User: The target, a Streptomyces recombinase family protein, has a surface that mixes greasy side chains with charges of both signs. How can a nanobody cover the greasy parts without burying a charge unpaired?

Target: MAEHSPQPSLPTAAQLGSPRALGVVRLSTVTGVTTSPDRQRAAILLCAERLRLTLIAEAADLGVSARQTSPFDRPSLSSWLQRPDAFDAVVWSHVDRAVRSVPHMSQLLDWGKKHTTTLIFAMPEGLVPHPRP

Starting nanobody: QVQLQESGGGLVQAGGSLRLSCAASGRTSSILLVGWFRQAPGTEREFVAAIFTSSGSTYYADSVKGRFTISIDKAKNTVYLQMNSLKPEDTAVYYCAATTLGASGEFEKYWGQGTQVTVSS

A model of the two together, with the target as the first chain:
């Protein structure tokens, strides 16, 4: 008797009528000025709306330093990066939510190229209309 | 499942005001944020405003900043869009949308049926 398939089906781009996006949120434990999860989420959600992506899930790594960990060592994000067939794009609000070093950026870009996954940095232009201090 | 019902649309002269309501029912505890979007004929849907239900943080499109205010009455599970200083270019069908975030990180989006806002010059 063959083993039952363990993975529940995630929706395909064809089933949704649009590319599937993973939204990624990260906060460090550093006190001081940090981007709140809601501000990152707003940028990601508005970017996905503008680009006609279906935002299917969020990987959230709260209390995780980008200086000390690569994207592949962050608990929530790394579990999603092991499942590249589940999504077509990954969206962060800003580059520094994803990486803070050139080596980590190179690793991420190489991963995206290998799996044909689009990496998107929403940036604050037009997506966060409130003035910033 | 979440159900959304918009109300408060109508005809108003330029410079006037309207208040839209979006009443949410069903499994509302999973709602992360509620947003307003609008679509005029022959255009793509555009973002207007959003509010995060837990923190109360608000976000506005540049075209409405200073004129529109989004708010929430948590006891009634109702989100409001106060629209002041209305202009003819604000004419559109306004939709509310709720985004839910599940325990495993899944997003789902629910739309209301829309309410027409018409601003005459």
């Amino acid at each position: 008797m063959a083993e039952h398939s363990p993975q529940p089906s995630l929706p395909t781009a064809a089933q949704l009528g649009s590319p599937r996006a993973l939204g990624v949120v990260r906060l460090s434990t550093v006190t001081g000025v940090t981007t709140s999860p809601d501000r990152q989420r707003a940028a990601i959600l508005l970017c996905a709306e503008r680009l006609r992506l279906t935002l299917i899930a969020e990987a959230a790594d709260l209390g995780v330093s980008a200086r000390q960990t690569s994207p592949f060592d962050r608990p929530s994000l790394s579990s999603w990066l092991q499942r590249p067939d589940a999504f077509d794009a990954v969206v962060w609000s800003h580059v520094d939510r994803a990486v803070r070093s050139v080596p980590h950026m190179s690793q991420l870009l190489d991963w995206g190229k290998k799996h044909t996954t689009t990496l998107i940095f929403a940036m604050p232009e037009g997506l966060v209309p409130h003035p910033r201090p | 499942q979440v159900q959304l019902q918009e109300s408060g649309g109508g005809l108003v002269q330029a410079g006037g005001s309207l208040r839209l309501s979006c009443a949410a029912s069903g499994r509302t505890s999973s709602i992360l944020l509620v947003g307003w979007f609008r679509q005029a004929p022959g255009t793509e849907r555009e973002f207007v405003a959003a509010i995060f239900t837990s923190s109360g943080s608000t976000y506005y499109a540049d075209s409405v900043k200073g004129r529109f205010t989004i708010s929430i009455d948590k006891a009634k599970n109702t989100v409001y869009l106060q629209m002041n200083s209305l202009k003819p270019e604000d004419t559109a069908v306004y939709y509310c949308a709720a985004t839910t975030l599940g325990a495993s990180g899944e997003f789902e989006k629910y739309w209301g049926q829309g309410t027409q806002v018409t601003v005459s010059s």

Reply: It needs both a close fit and well-placed polar partners. Every structure and outcome here is predicted, with no binding measured. Numbering runs sequentially along each chain, and all changes are in the nanobody.

User: What do S57N and F107E do?

Reply: Ser57 in CDR2 grazes target Asp38. Phe107 in CDR3 lies across target Leu55, Ile56, Ala57 and Glu58, with a backbone hydrogen bond to Ile56. The mutant is predicted to bind much more weakly, with no reliable placement. An acid probably suits neither that greasy patch nor nearby Glu58, though S57N may contribute.

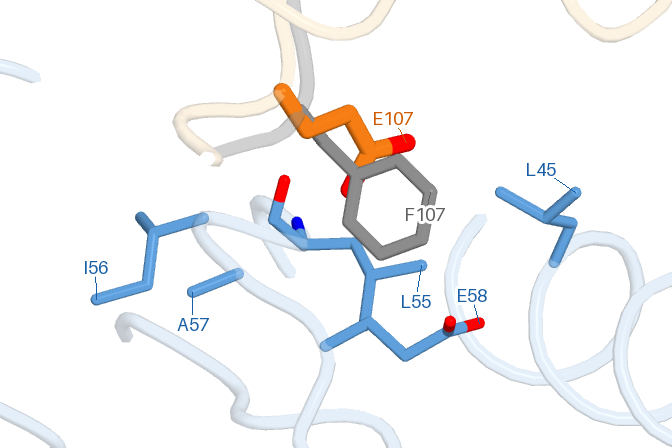
F107E overlaid on the earlier pose near target Leu55 to Glu58, with the old side chain gray, the new one orange and target residues blue. The close-ups each come from a single predicted structure, whose polar contacts are dashed; some don't hold up in repeat predictions, and the text doesn't count them.

User: And L33S with F107I?

Reply: Leu33 in CDR1 brushes target Leu45, and Phe107 covers target residues 55 to 58. Much weaker binding is predicted, and the complex cannot be placed with confidence. Isoleucine may be a poor substitute for a broad ring, while serine removes nonpolar bulk.

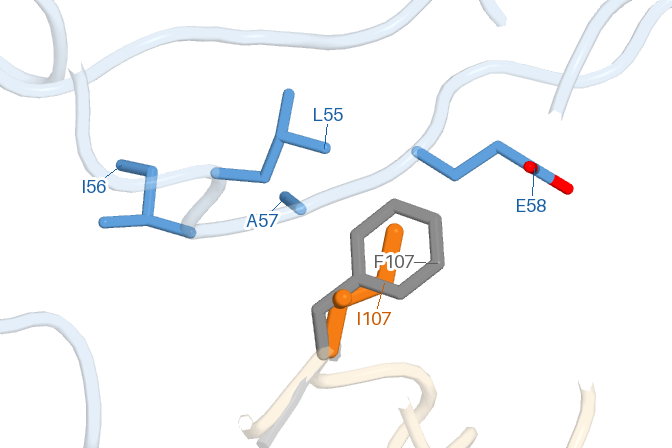
F107I beside target Leu55, Ile56, Ala57 and Glu58.

User: What about S57G and G105F?

Reply: Ser57 lightly meets target Asp38, while Gly105 in CDR3 hydrogen bonds to target Glu58, backbone to backbone. This pair is predicted to bind far more weakly, with no dependable pose. Glycine allows unusual backbone angles, which the loop may need at 105.

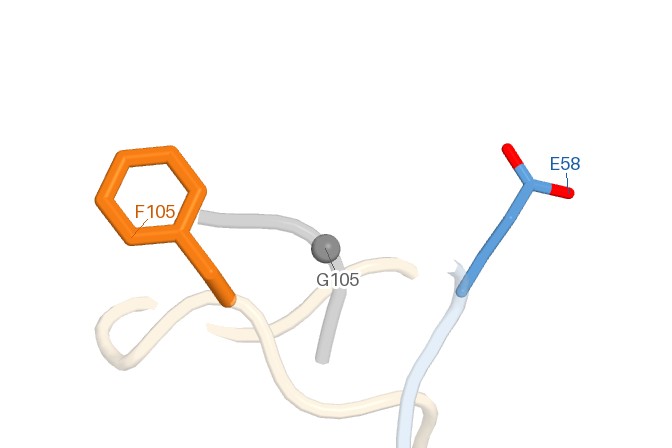
G105F overlaid on the earlier pose near target Glu58.

User: How does F107Y with K109L fare?

Reply: Phe107 rests on target residues 55 to 58, and Lys109 forms a salt bridge with target Glu49. The mutant is predicted to bind more weakly. Tyr107 keeps the ring's contacts and adds a hydrogen bond to target Glu58, but Leu109 finds no lasting partner. The lost bridge is the likelier cost.

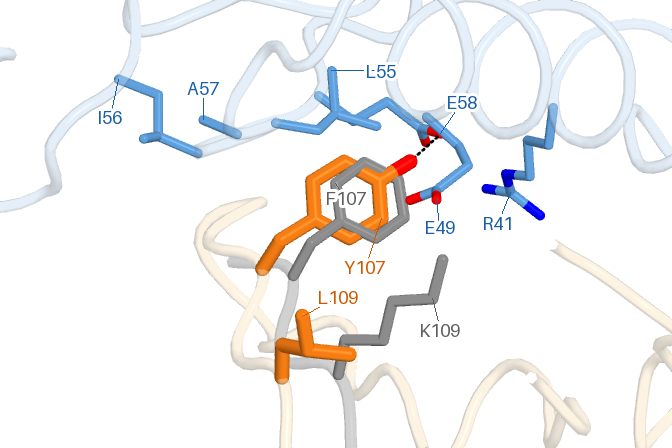
F107Y and K109L with target Glu49 and Leu55 to Glu58.

User: Suppose CDR2 takes F52Y and Y59P?

Reply: Phe52 sits against the target helix at Asp38, Arg41 and Ala42, and Tyr59 also covers Ala42. The prediction is much weaker binding, without a trustworthy pose. Proline removes a ring and a backbone hydrogen bond donor, possibly distorting the nanobody, but the two effects cannot be separated.

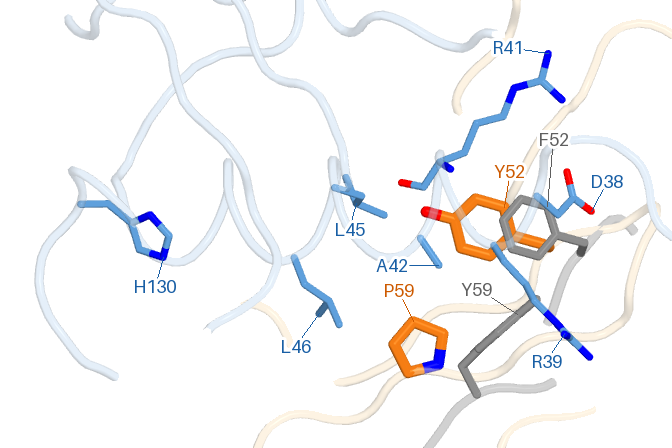
F52Y and Y59P near target Asp38, Arg41, Ala42 and Leu46.

User: What happens with L32I and F52I?

Reply: Leu32 in CDR1 leans on target Arg41, and Phe52 on target Asp38, Arg41 and Ala42. Predicted binding is about the same. The nanobody resettles, putting Ile32 on target Leu45 and Ile52 on target Ala42. Its Ser54 replaces Ser55 in bonding to target Asp38, and Tyr59 reaches target Leu46. Gains seem to offset losses, and the starting design remains the current lead.

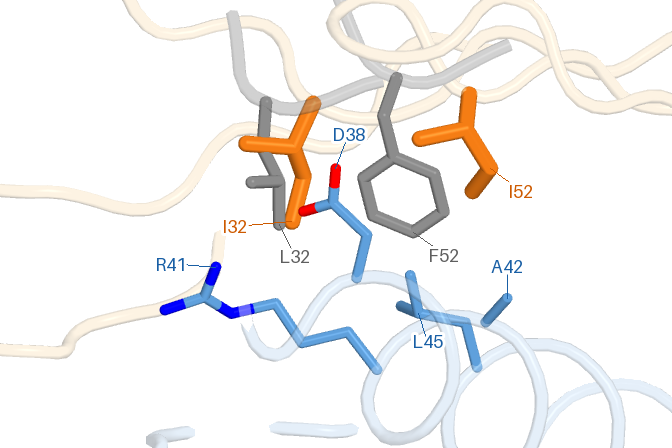
L32I and F52I with target Asp38, Arg41, Ala42 and Leu45.

User: And S55D with F107Y?

Reply: Ser55 in CDR2 hydrogen bonds to target Asp38, and Phe107 spans target residues 55 to 58. This mutant is predicted to bind more tightly and becomes the current lead. In an adjusted pose, Tyr107 keeps the old contacts, reaches target Leu45 and hydrogen bonds to target Glu58. Asp55 has no stable partner, but Ser54 takes over the bond to target Asp38. Tyrosine plausibly suits a greasy patch bordered by an acid, though neither change is isolated.

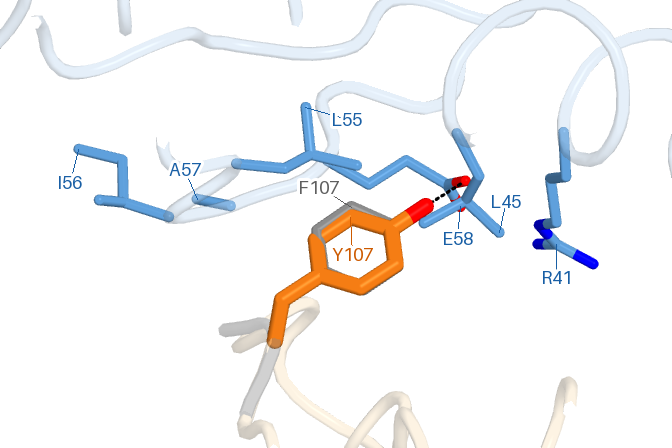
F107Y with target Leu45 and Leu55 to Glu58.

User: What do Y59E and L101R do to it?

Reply: Tyr59 covers target Ala42 and Leu46, while Leu101 in CDR3 touches target Arg41 and Glu58. Binding is predicted to be much weaker. Glu59 forms a salt bridge with target Arg50, and Arg101 with target Glu58, but Arg101 also approaches the like-charged target Arg41. The nanobody moves, losing framework contacts with target Glu49 and Arg52. The new bridges apparently cannot repay those costs.

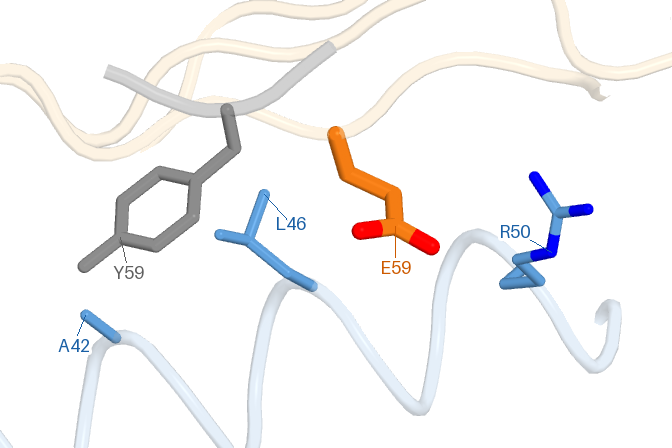
Y59E with target Ala42, Leu46 and Arg50.

User: How about Y59H and T99L?

Reply: Tyr59 lies on target Ala42 and Leu46, and Thr99 in CDR3 skims target Leu45. The mutant is predicted to bind far more weakly than the current lead, with no convincing pose. Histidine may cover that nonpolar spot poorly, or leucine may crowd CDR3.

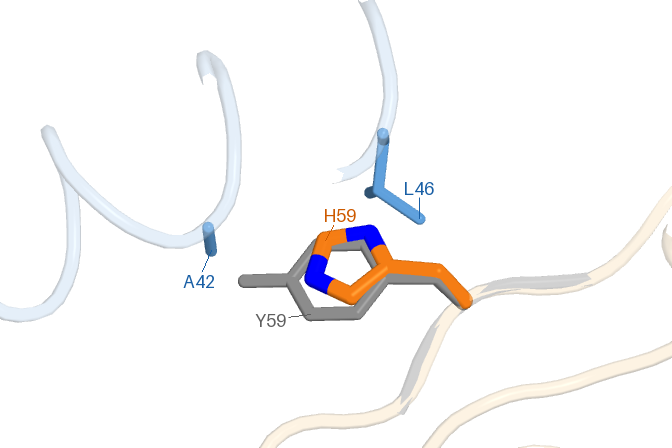
Y59H overlaid on the earlier pose near target Ala42 and Leu46.

User: What of L32Y with F52L?

Reply: Leu32 and Phe52 both touch target Arg41 and Leu45, and Phe52 also meets target Ala42. Together the changes are predicted to weaken binding. In an altered pose, Leu52 contacts target Asp38, Arg39 and Ala42, while Tyr32 keeps only Arg41. Tyr107 also leaves target Leu45, so poorer coverage of that leucine may be responsible.

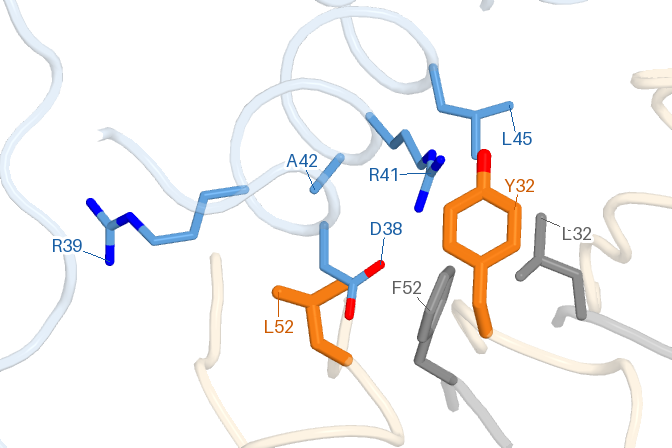
L32Y and F52L with target Asp38, Arg39, Arg41, Ala42 and Leu45.

User: And L32Y with G105Y?

Reply: Leu32 rests on target Arg41 and Leu45, and Gly105 bonds to the backbone of target Glu58. Weaker binding is predicted. Yet Tyr32 keeps its contacts and hydrogen bonds to target Asp38, while Tyr105 keeps the backbone bond and touches target Glu58 and Ala60. These contacts do not explain the loss; the nanobody moves, perhaps strained by the extra bulk.

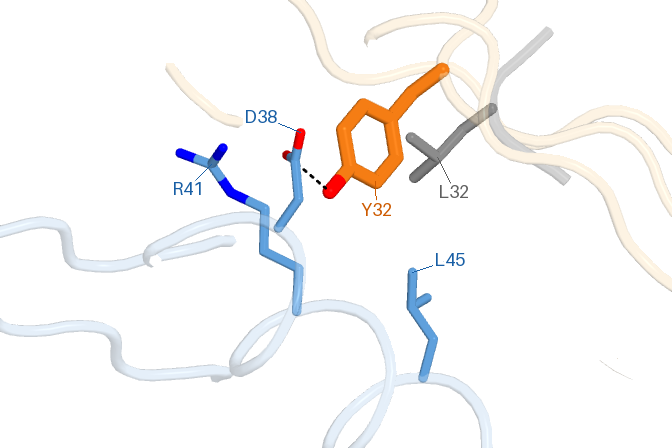
L32Y with target Asp38, Arg41 and Leu45.

User: What do T99N and E108S bring?

Reply: Thr99 only grazes target Leu45, and Glu108 in CDR3 has no regular partner. The mutant is predicted to bind more tightly, making it the current lead. Asn99 settles against target Leu45, while Ser108 stays free. With the pose readjusted, nanobody Arg45 loses its bridge to target Glu49 but escapes the like charge of target Arg52. Closer packing or less repulsion could explain the gain.

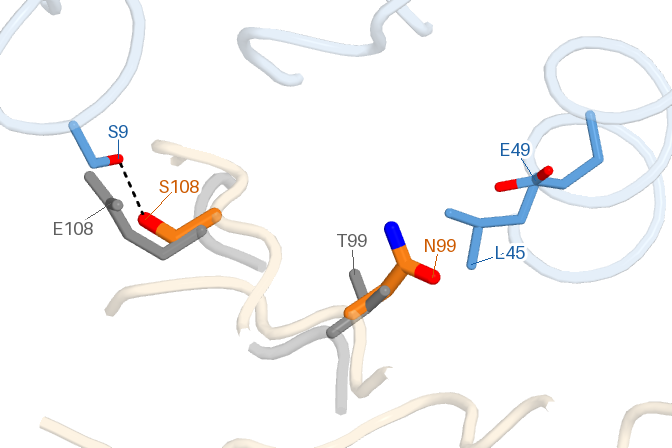
T99N and E108S with target Ser9, Leu45 and Glu49.

User: How do F52L and E106K compare?

Reply: Phe52 now contacts target Ala42, Leu45 and Leu46, and Glu106 brushes target Ile56 and Ala57. Tighter binding is predicted, so this becomes the current lead, keeping the four earlier changes. Leu52 lies against target Asp38, Arg39 and Ala42. Nanobody Asp55 gains a salt bridge and Ser57 a hydrogen bond, both to target Arg39, and Leu32 reaches target Asp38. Leucine may let CDR2 nestle closer, though it gave no net gain alongside L32Y. Lys106 remains peripheral, but its charge could help near target Glu58.

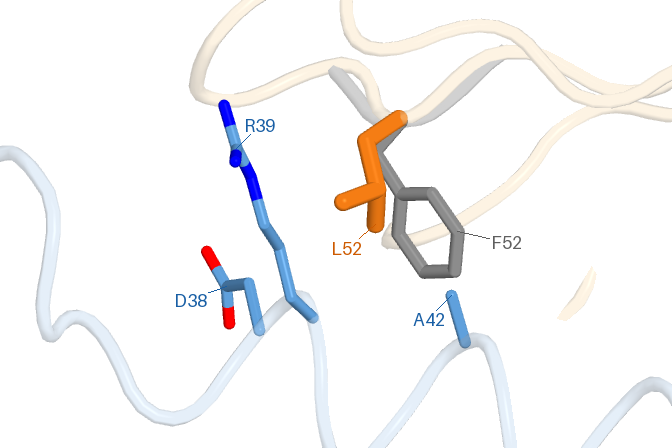
F52L with target Asp38, Arg39 and Ala42, the old binder overlaid on the new pose.

User: What about L32E and G105L?

Reply: Leu32 touches target Asp38, Arg41 and Leu45, and Gly105 holds the backbone of target Glu58. This mutant is predicted to bind much more weakly. Glu32 ends up near target Asp38, acid against acid. The pose changes, and both Leu105 and Tyr107 lose their backbone bonds to the target. Repulsion and a displaced CDR3 probably both contribute.

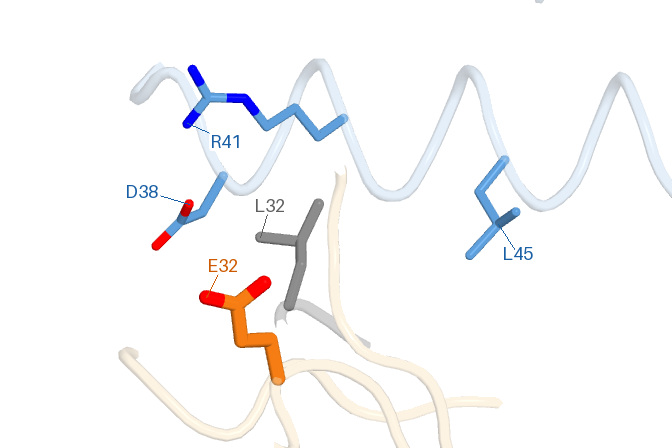
L32E with target Asp38, Arg41 and Leu45.

User: And L52F with A98P?

Reply: Leu52 meets target Asp38, Arg39 and Ala42, while Ala98 in CDR3 has no consistent target contact. Predicted binding is far weaker. Phe52 retains only target Ala42, Leu32 loses target Asp38, and Tyr59 loses target Ala42. Pro98 stays out of contact. Since phenylalanine served in earlier leads, proline distorting the base of CDR3 may account for much of the drop.

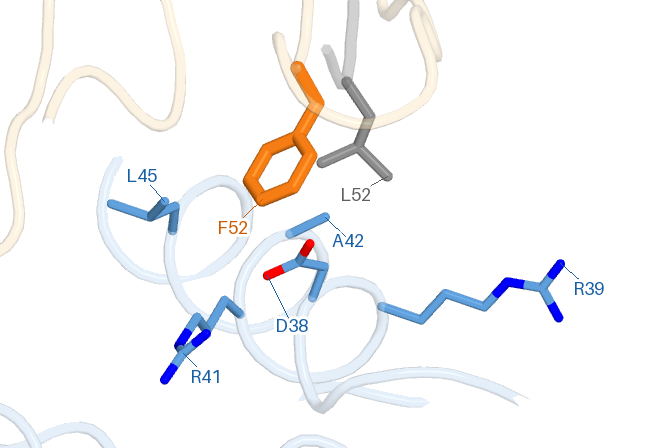
L52F with target Asp38, Arg39, Arg41, Ala42 and Leu45.

User: What happens with L33F and Y107V?

Reply: Leu33 touches target Leu45. Tyr107 covers that leucine and target residues 55 to 58, hydrogen bonding to Ile56 and Glu58. The pair is predicted to bind much more weakly. Phe33 spreads over target Ala42, Leu45 and Leu46, but Val107 loses target Leu45 and Glu58, and Leu32, Leu52 and Leu101 shed contacts too. Valine seems too small, and Phe33 may also wedge the surfaces apart.

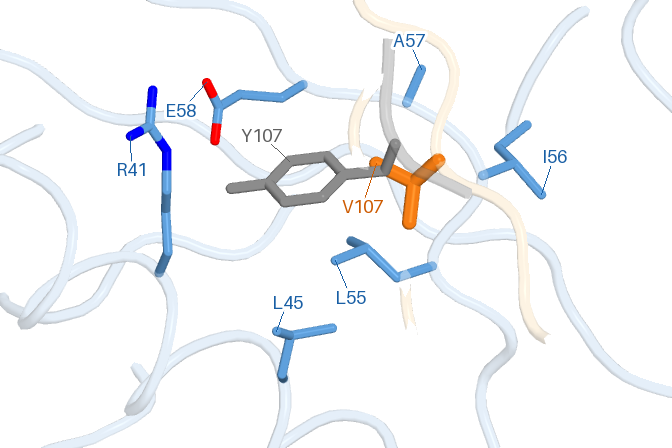
Y107V with target Leu45 and Leu55 to Glu58.

User: How do L32I and S57D fare?

Reply: Leu32 contacts target Asp38, Arg41 and Leu45, and Ser57 hydrogen bonds to target Arg39. Predicted binding is essentially unchanged, so the current lead stands. Asp57 forms a salt bridge with target Arg39, but Ile32 loses target Asp38. Nanobody Arg45 regains its bridge to target Glu49 along with its closeness to target Arg52. These trades appear to cancel.

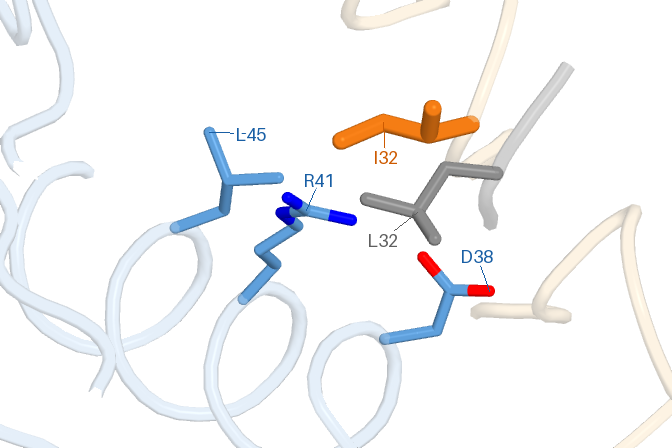
L32I with target Asp38, Arg41 and Leu45.

User: Which design is best overall?

Reply: The one carrying F52L, S55D, T99N, E106K, F107Y and E108S. It is predicted to bind much more tightly than the start, with a confidently modelled interface.

Final nanobody: QVQLQESGGGLVQAGGSLRLSCAASGRTSSILLVGWFRQAPGTEREFVAAILTSDGSTYYADSVKGRFTISIDKAKNTVYLQMNSLKPEDTAVYYCAANTLGASGKYSKYWGQGTQVTVSS

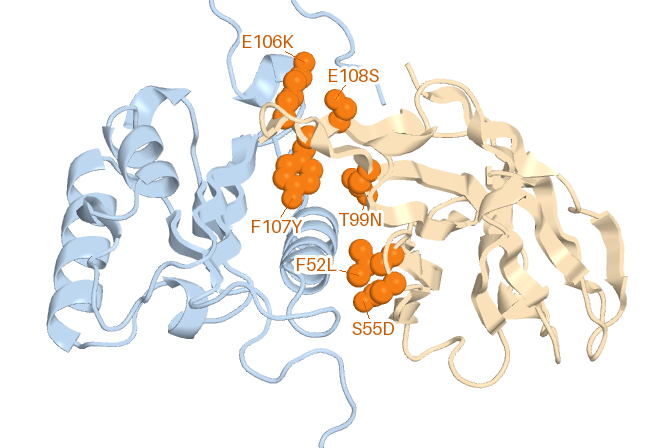
The final complex, with the target pale blue, the nanobody pale orange and changed side chains as orange spheres.

User: So what does this target want from a binder?

Reply: Changes came in pairs, so individual preferences are inferences. In CDR3, the predictions favor an aromatic ring at 107, tyrosine in the best design, covering target Leu45 and residues 55 to 58. Glycine at 105 and the backbone at 107 hydrogen bond to the target's main chain, while Leu101 and Asn99 add packing.

Against the target helix, they favor leucine or isoleucine at 32, leucine at 33, a nonpolar side chain such as leucine at 52, and tyrosine at 59, backed by framework Phe37 and Phe47. Polar partners line the rim: Ser54 for target Asp38, Asp55 and serine or aspartate at 57 for target Arg39, Lys109 for target Glu49, and Glu44 for target Arg52.

They disfavor losing the ring at 107 or 59, adding bulk at 105, removing Lys109, introducing proline at 59 or 98, and placing like charges beside target Asp38 or Arg41.